A minibinder against the transcriptional regulator LrpB

The starting design was a 66-residue minibinder that laid a helix against a helix of its target, the HTH-type transcriptional regulator LrpB from Bacillales, and paired its third strand with a target strand. All structures and outcomes described here were computed, and none was measured experimentally.

Target sequence: MVDNIDLKILALLKENSRMQWKDIGQLIHMTGQSVGNRIRRLEDMGIIEQYTIATNKAKLGMPITAFITIFLESSNHLAFRTFYEKEESITEVHRISGEGCFLLTAHFTSNEALDDLLAELLKHGNYRVNISIGKLKS

Starting design: SSEVLEELLSFLRSLKRVAERKGFTVIIEVLKVREDEDSVEAEGKLKVRSEEGIEKNVIVIIRFEN

Computed backbone of the complex, before any changes:
């Protein structure tokens, strides 16, 4: 069961996941040990799934972001799964409502790299591509 | 709006060339531009046919904000 203290801890970690437990404790009037016990429980419950980083893709040399909605033509999704799991440019894949419908987020170094992926996707189904011009909220 | 349309067309022609190298037949079919006070959106469509004769549609949307 997640209480209001747990929610405060999660909010603080969301702003700075490198914050020390003692510092979290100072902000919410708890010991670092008590904060740590709650964090471990949140991890054991699967509420905290992982610790990761957000990156600026443009500064990493991948200024092109595309959102691709694809409608698979085959009921056998294994070939598509094999494709996207090997494709480093694709960073997110969502199964969304609709018949064989997936949403992909991908990042590219150039229009040539984007074209290569889009042409390869023709093997899997029809799709719609939106080219991102900015991220407004993380 | 002619700059956005030319950019979309250039993109679609590039994608067409790449897809044709992979064995597809590609026709650029529908282009439209929508302008709002803060943005310009260009939408293009590729009608694509595989070697098996199955038709596929690709819709590309490029949006510019100023």
């Amino acid at each position: 069961m997640v209480d209001n203290i747990d929610l405060k801890i999660l909010a603080l970690l969301k702003e700075n996941s490198r914050m020390q437990w003692k510092d979290i404790g100072q902000l919410i009037h708890m010991t670092g040990q008590s904060v740590g016990n709650r964090i471990r429980r949140l991890e054991d419950m699967g509420i905290i799934e992982q610790y990761t980083i957000a990156t600026n893709k443009a500064k990493l040399g991948m200024p092109i972001t595309a959102f691709i909605t694809i409608f698979l033509e085959s009921s056998n999704h294994l070939a598509f799964r094999t494709f996207y799991e090997k494709e480093e440019s694709i960073t997110e894949v969502h199964r969304i409502s609709g018949e064989g419908c997936f949403l992909l987020t991908a990042h590219f170094t150039s229009n040539e790299a984007l074209d290569d992926l889009l042409a390869e996707l023709l093997k899997h189904g029809n799709y719609r591509v939106n080219i991102s011009i900015g991220k407004l909220k993380s | 709006s002619s700059e956005v349309l030319e950019e979309l067309l250039s993109f679609l022609r590039s994608l067409k060339r790449v897809a044709e190298r992979k064995g597809f037949t590609v026709i650029i079919e529908v282009l439209k531009v929508r302008e709002d006070e803060d943005s310009v959106e260009a939408e293009g469509k590729l009608k694509v046919r595989s070697e098996e004769g199955i038709e596929k549609n690709v819709i590309v949307i490029i949006r510019f904000e100023n």

On the binder's helix, Phe11, Leu15, Val18 and Lys22 lay along target Leu114, Asp115, Leu118 and Ala119. Binder Phe24, Val48 and Lys56 gathered around target Leu122, while the backbone from binder Asn57 to Ile61 hydrogen-bonded to the target strand between Asn126 and Ile131. Each substitution was made in the working design, meaning the best variant up to that point.

The first step changed binder Ile59, which paired with target Tyr127 and Val129 and rested against Arg128, to Phe. The change decreased predicted affinity. No reliable bound arrangement emerged, so the cause was uncertain, although a β-branched side chain may have suited this strand better than a bulky ring.

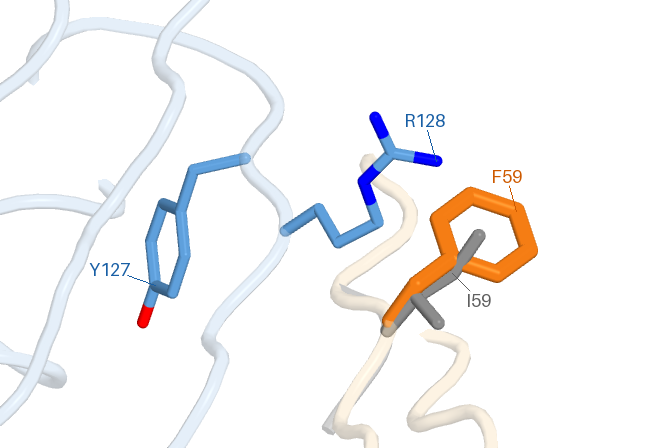
Ile59 to Phe, with the old side chain in gray, the new one in orange, and target Tyr127 and Arg128 in blue. These views use one predicted model apiece and draw its polar contacts as dashes; the text goes by what most predictions agree on, which may be fewer bonds.

Binder Leu15, lying against Asp115, Leu118 and Ala119 of the target helix, was changed to Arg. This was predicted to reduce affinity greatly relative to the working design. The binder could not be placed with confidence, perhaps because a long, charged side chain was hard to bury between the helices.

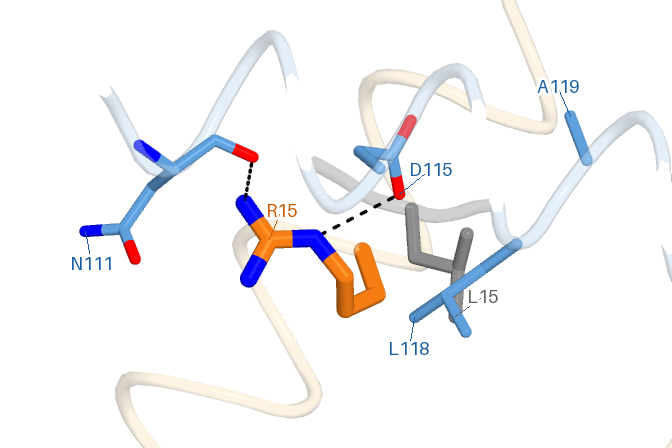
Leu15 to Arg, with target Asn111, Asp115, Leu118 and Ala119.

On the binder's third strand, Lys56 was changed to Arg. The lysine had touched target Glu73 and Leu122 and hydrogen-bonded to the latter's backbone. Carrying Arg56, the binder was predicted to bind far better, and it became the working design. Arginine kept the Leu122 interactions, formed a salt bridge with Glu73 and reached target Gly125. Its broad guanidinium group probably allowed it to engage the carboxylate and the backbone at once.

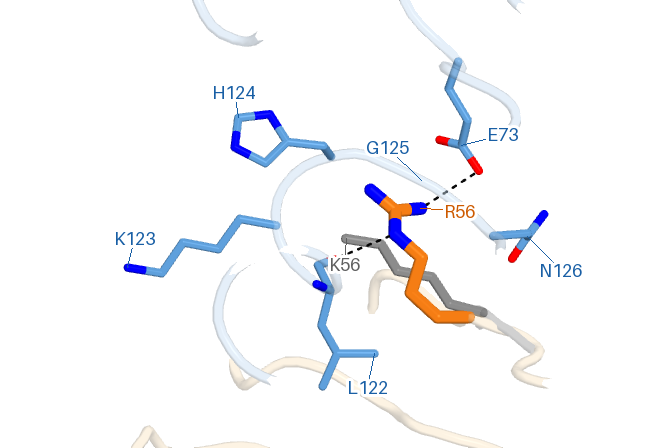
Lys56 to Arg, with target Glu73, Leu122 and Gly125.

Binder Leu15, now touching target Asp115 and Leu118, was next changed to Pro. Computed affinity declined sharply, and no dependable model of the complex resulted. Proline lacks the amide hydrogen needed for helical hydrogen bonding, so it probably disturbed the helix as well as removing leucine's packing.

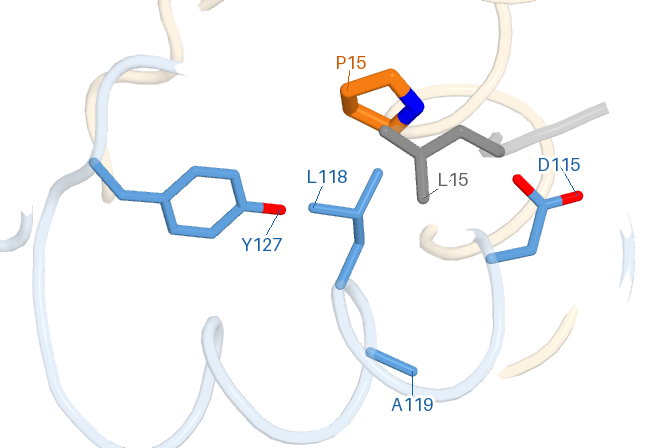
Leu15 to Pro, with target Asp115, Leu118, Ala119 and Tyr127.

Arg63 to Tyr altered a residue of the binder's third strand that leaned on target Ile133. Predicted recognition of the target was about equal to that of the working design, which was retained. Tyrosine also met Ile133, while binder Ile61 lost contact with target Arg128. Either side chain apparently offered the isoleucine an adequate surface.

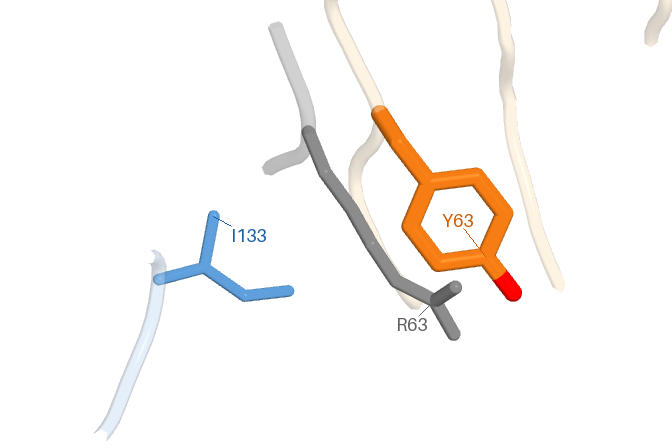
Arg63 to Tyr, with target Ile133.

Glu51 to Lys reversed a charge in a binder loop, at a position with no lasting target contact. The change left predicted affinity essentially unaltered and was not kept. Lysine found no partner either, which probably explained the indifference.

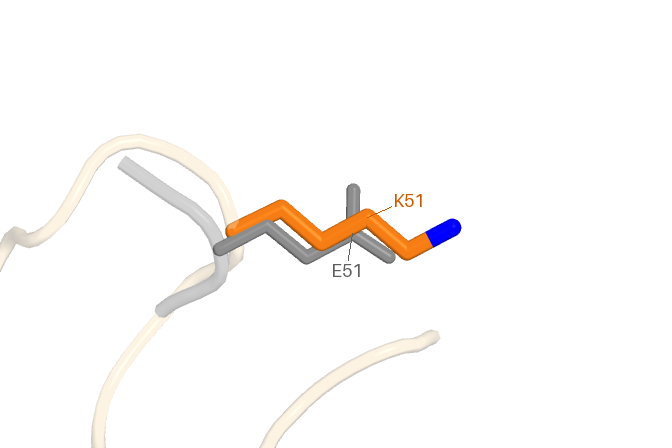
Glu51 to Lys, with no target residue near enough to be drawn.

In the binder's helix, Ala19, which only grazed target Ala119 and Leu122, was changed to Gln. Compared with the working design, this was predicted to reduce affinity. Glutamine did pack against both residues, but placing a polar amide beside nonpolar side chains may have cost more in lost hydration than the contact returned.

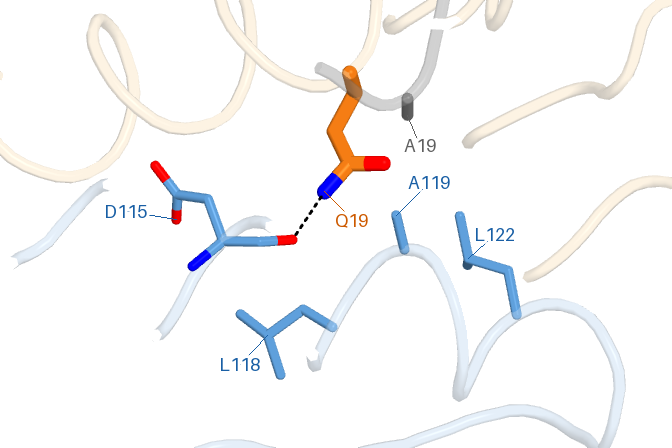
Ala19 to Gln, with target Leu118, Ala119 and Leu122.

The neighboring binder residue, Val18, which rested on target Asp115, was changed to Tyr. With this substitution the binder was expected to bind far worse. The ring spread across target Glu112, Asp115 and Asp116, binder Lys22 gained a salt bridge to target Asp116, and binder Phe64 replaced Arg63 against target Ile133. The added contacts did not explain the decline, though a large ring may have been a poor partner for this acidic patch.

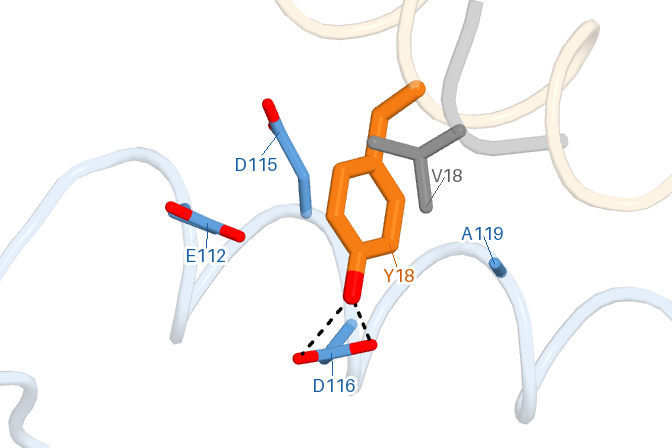
Val18 to Tyr, with target Glu112, Asp115 and Asp116.

Phe24 to Gln replaced a ring in a binder loop that lay against target Leu122. Modelled recognition was poorer than in the working design. Glutamine merely brushed target Ala119, Leu122 and Lys123. Among other shifts, binder Val48 and Arg56 stopped packing against Leu122, while binder Val58 began to. The ring had probably held this hydrophobic cluster together.

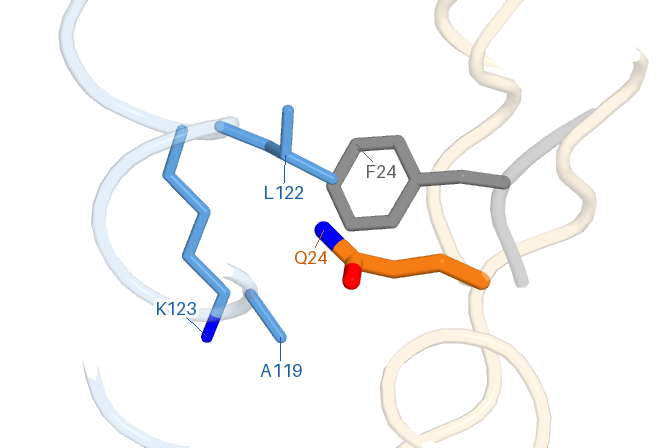
Phe24 to Gln, with target Ala119, Leu122 and Lys123.

Binder Ala19, still in marginal contact with target Ala119 and Leu122, was then changed to Phe. Computed affinity improved, and the variant became the working design. The ring packed against target Leu118, Ala119 and Leu122, although binder Phe11 lost its contact with Leu118. Set beside the glutamine result, this suggested that filling the space helped when the filling was nonpolar.

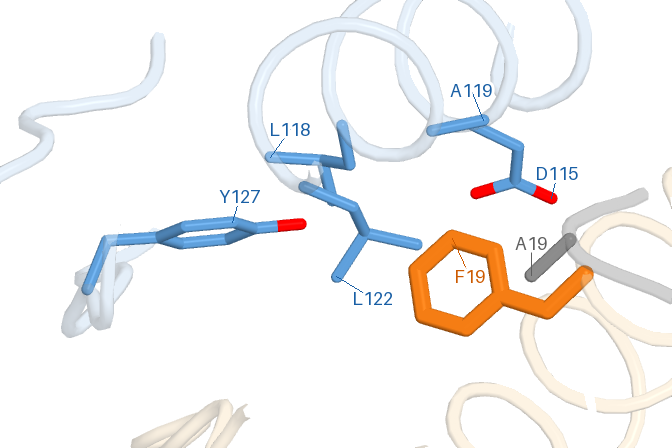
Ala19 to Phe, with target Leu118, Ala119, Leu122 and Tyr127.

Phe24 to Tyr added a hydroxyl to the binder ring beside target Leu122. Predicted affinity stayed about the same, and Phe24 was retained. Tyrosine preserved the Leu122 contact, consistent with the ring being the useful feature that glutamine had lacked.

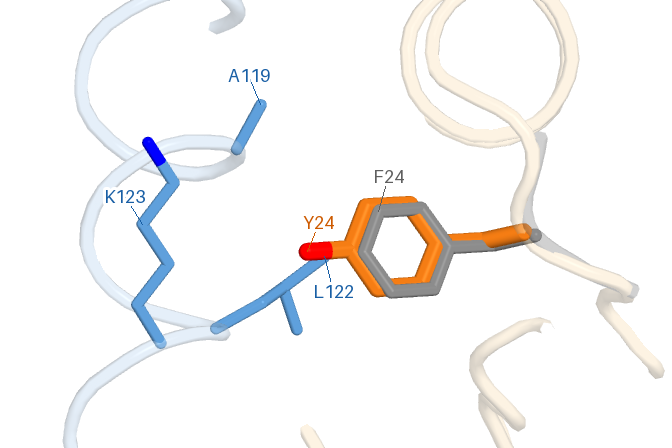
Phe24 to Tyr, with target Ala119, Leu122 and Lys123.

Binder Asn57, whose backbone hydrogen-bonded to target Asn126 and Tyr127, was changed to Glu. The substitution was predicted to preserve affinity and was not adopted. Both bonds persisted, as might be expected of main-chain interactions. Elsewhere, binder Phe11 reached target Ile131 and binder Ile61 left target Arg128.

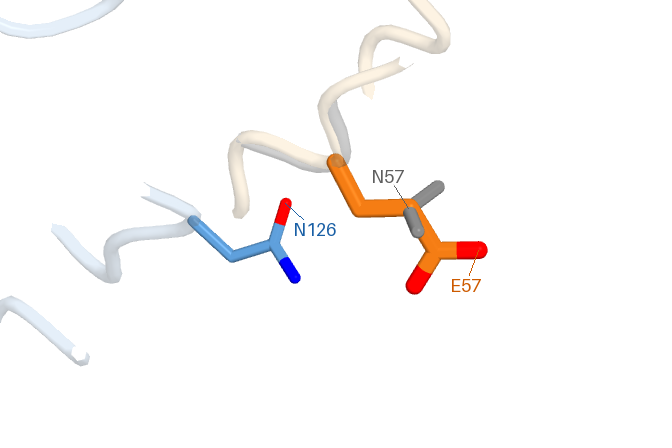
Asn57 to Glu, with target Asn126.

Phe64 to Arg altered a position on the binder's third strand that had no persistent target contact. Carrying Arg64, the binder was predicted to bind better, and it became the working design. Arginine made no lasting contact either, but binder Phe11 gained packing against target Leu118 and Ile131. The benefit may therefore have been indirect, by a route the contacts did not reveal.

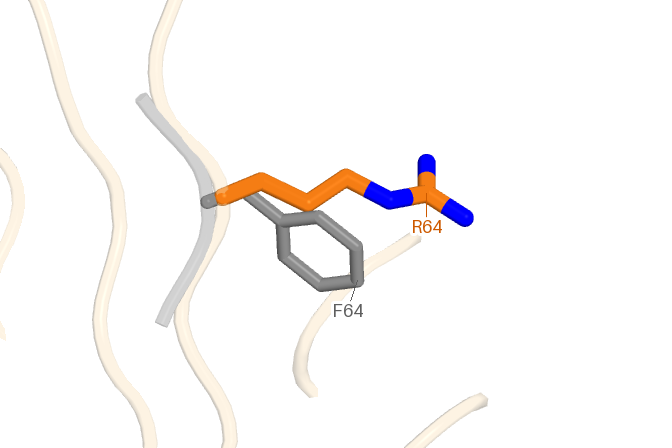
Phe64 to Arg, with no target residue near enough to be drawn.

Lys16 to Arg exchanged basic residues at a site on the binder's helix that did not steadily engage the target. Computed affinity was on par with the working design, which stayed unchanged. Arginine likewise remained unengaged, so it presumably had none of the opportunity it had at position 56.

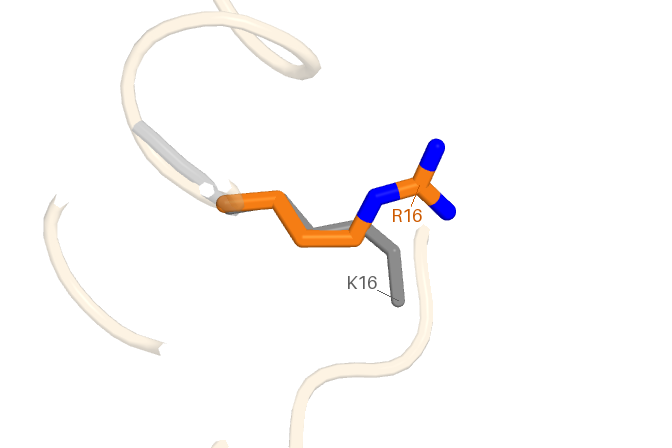
Lys16 to Arg, with no target residue near enough to be drawn.

Binder Leu15, seated against target Asp115 and Leu118, was changed to Tyr. Predicted recognition was far poorer than in the working design. Tyrosine met the same residues, but binder Phe11 lost its hold on target Leu114, Leu118 and Ile131, suggesting that the larger ring crowded out its neighbor.

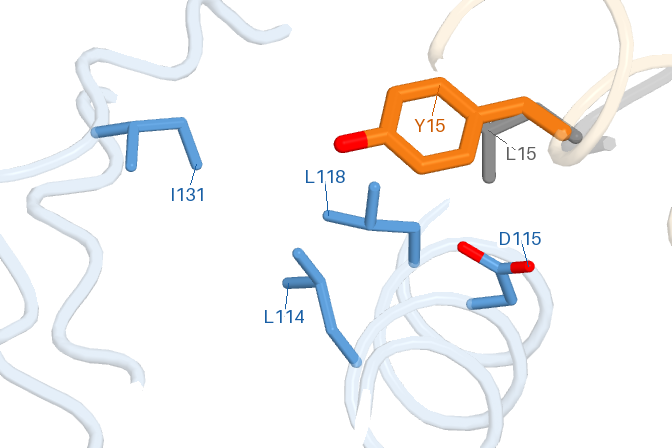
Leu15 to Tyr, with target Leu114, Asp115, Leu118 and Ile131.

Leu15 to Trp placed an indole at the same binder site, where leucine touched target Asp115 and Leu118. The change greatly decreased predicted affinity. Tryptophan reached target Leu114, Leu118 and Val129 and hydrogen-bonded to Asp115, and binder Ile61 gained contact with target Asn130. Binder Phe11, however, parted from target Leu114 and Leu118, so extra bulk again seemed to come at the expense of existing packing.

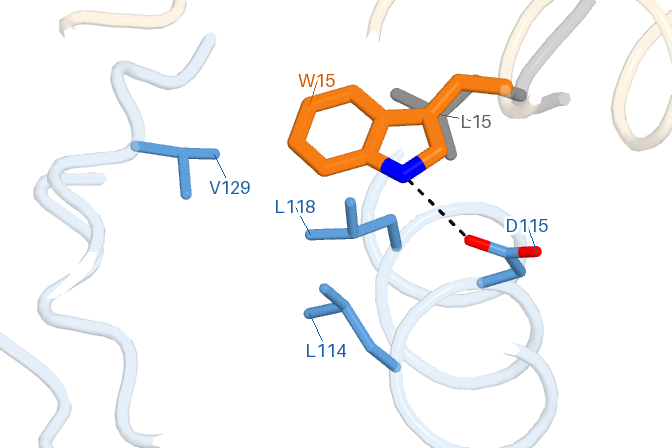
Leu15 to Trp, with target Leu114, Asp115, Leu118 and Val129.

The best design of the series combined Lys56 to Arg, Ala19 to Phe and Phe64 to Arg. It was predicted to bind far better than the starting design, with a confidently modelled interface.

Final design: SSEVLEELLSFLRSLKRVFERKGFTVIIEVLKVREDEDSVEAEGKLKVRSEEGIERNVIVIIRREN

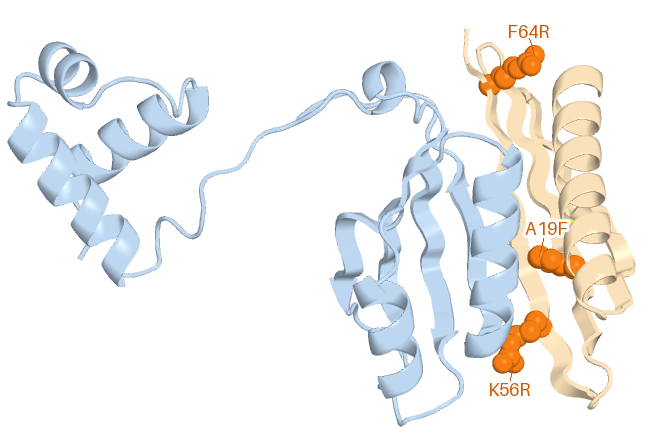
The whole final complex, with the target in pale blue, the binder in pale orange, and the substituted side chains Phe19, Arg56 and Arg64 as orange spheres.

Overall, the predictions favored a binder that covered target Leu114, Leu118 and Leu122 with well-fitted nonpolar side chains: Phe11, Leu15, Phe19, Val48 and an aromatic ring at position 24. They favored arginine at binder position 56, bridging target Glu73 and the Leu122 backbone, and, less explicably, at position 64. Backbone pairing through binder residues 57, 59 and 61 completed the interface, with isoleucine preferred to phenylalanine at 59, while positions 16, 51, 57 and 63 tolerated the substitutions tried. The changes to avoid in the binder were arginine, proline or a large ring at 15, tyrosine at 18 facing the acidic patch, and a polar amide at 19 or 24 beside target Leu122.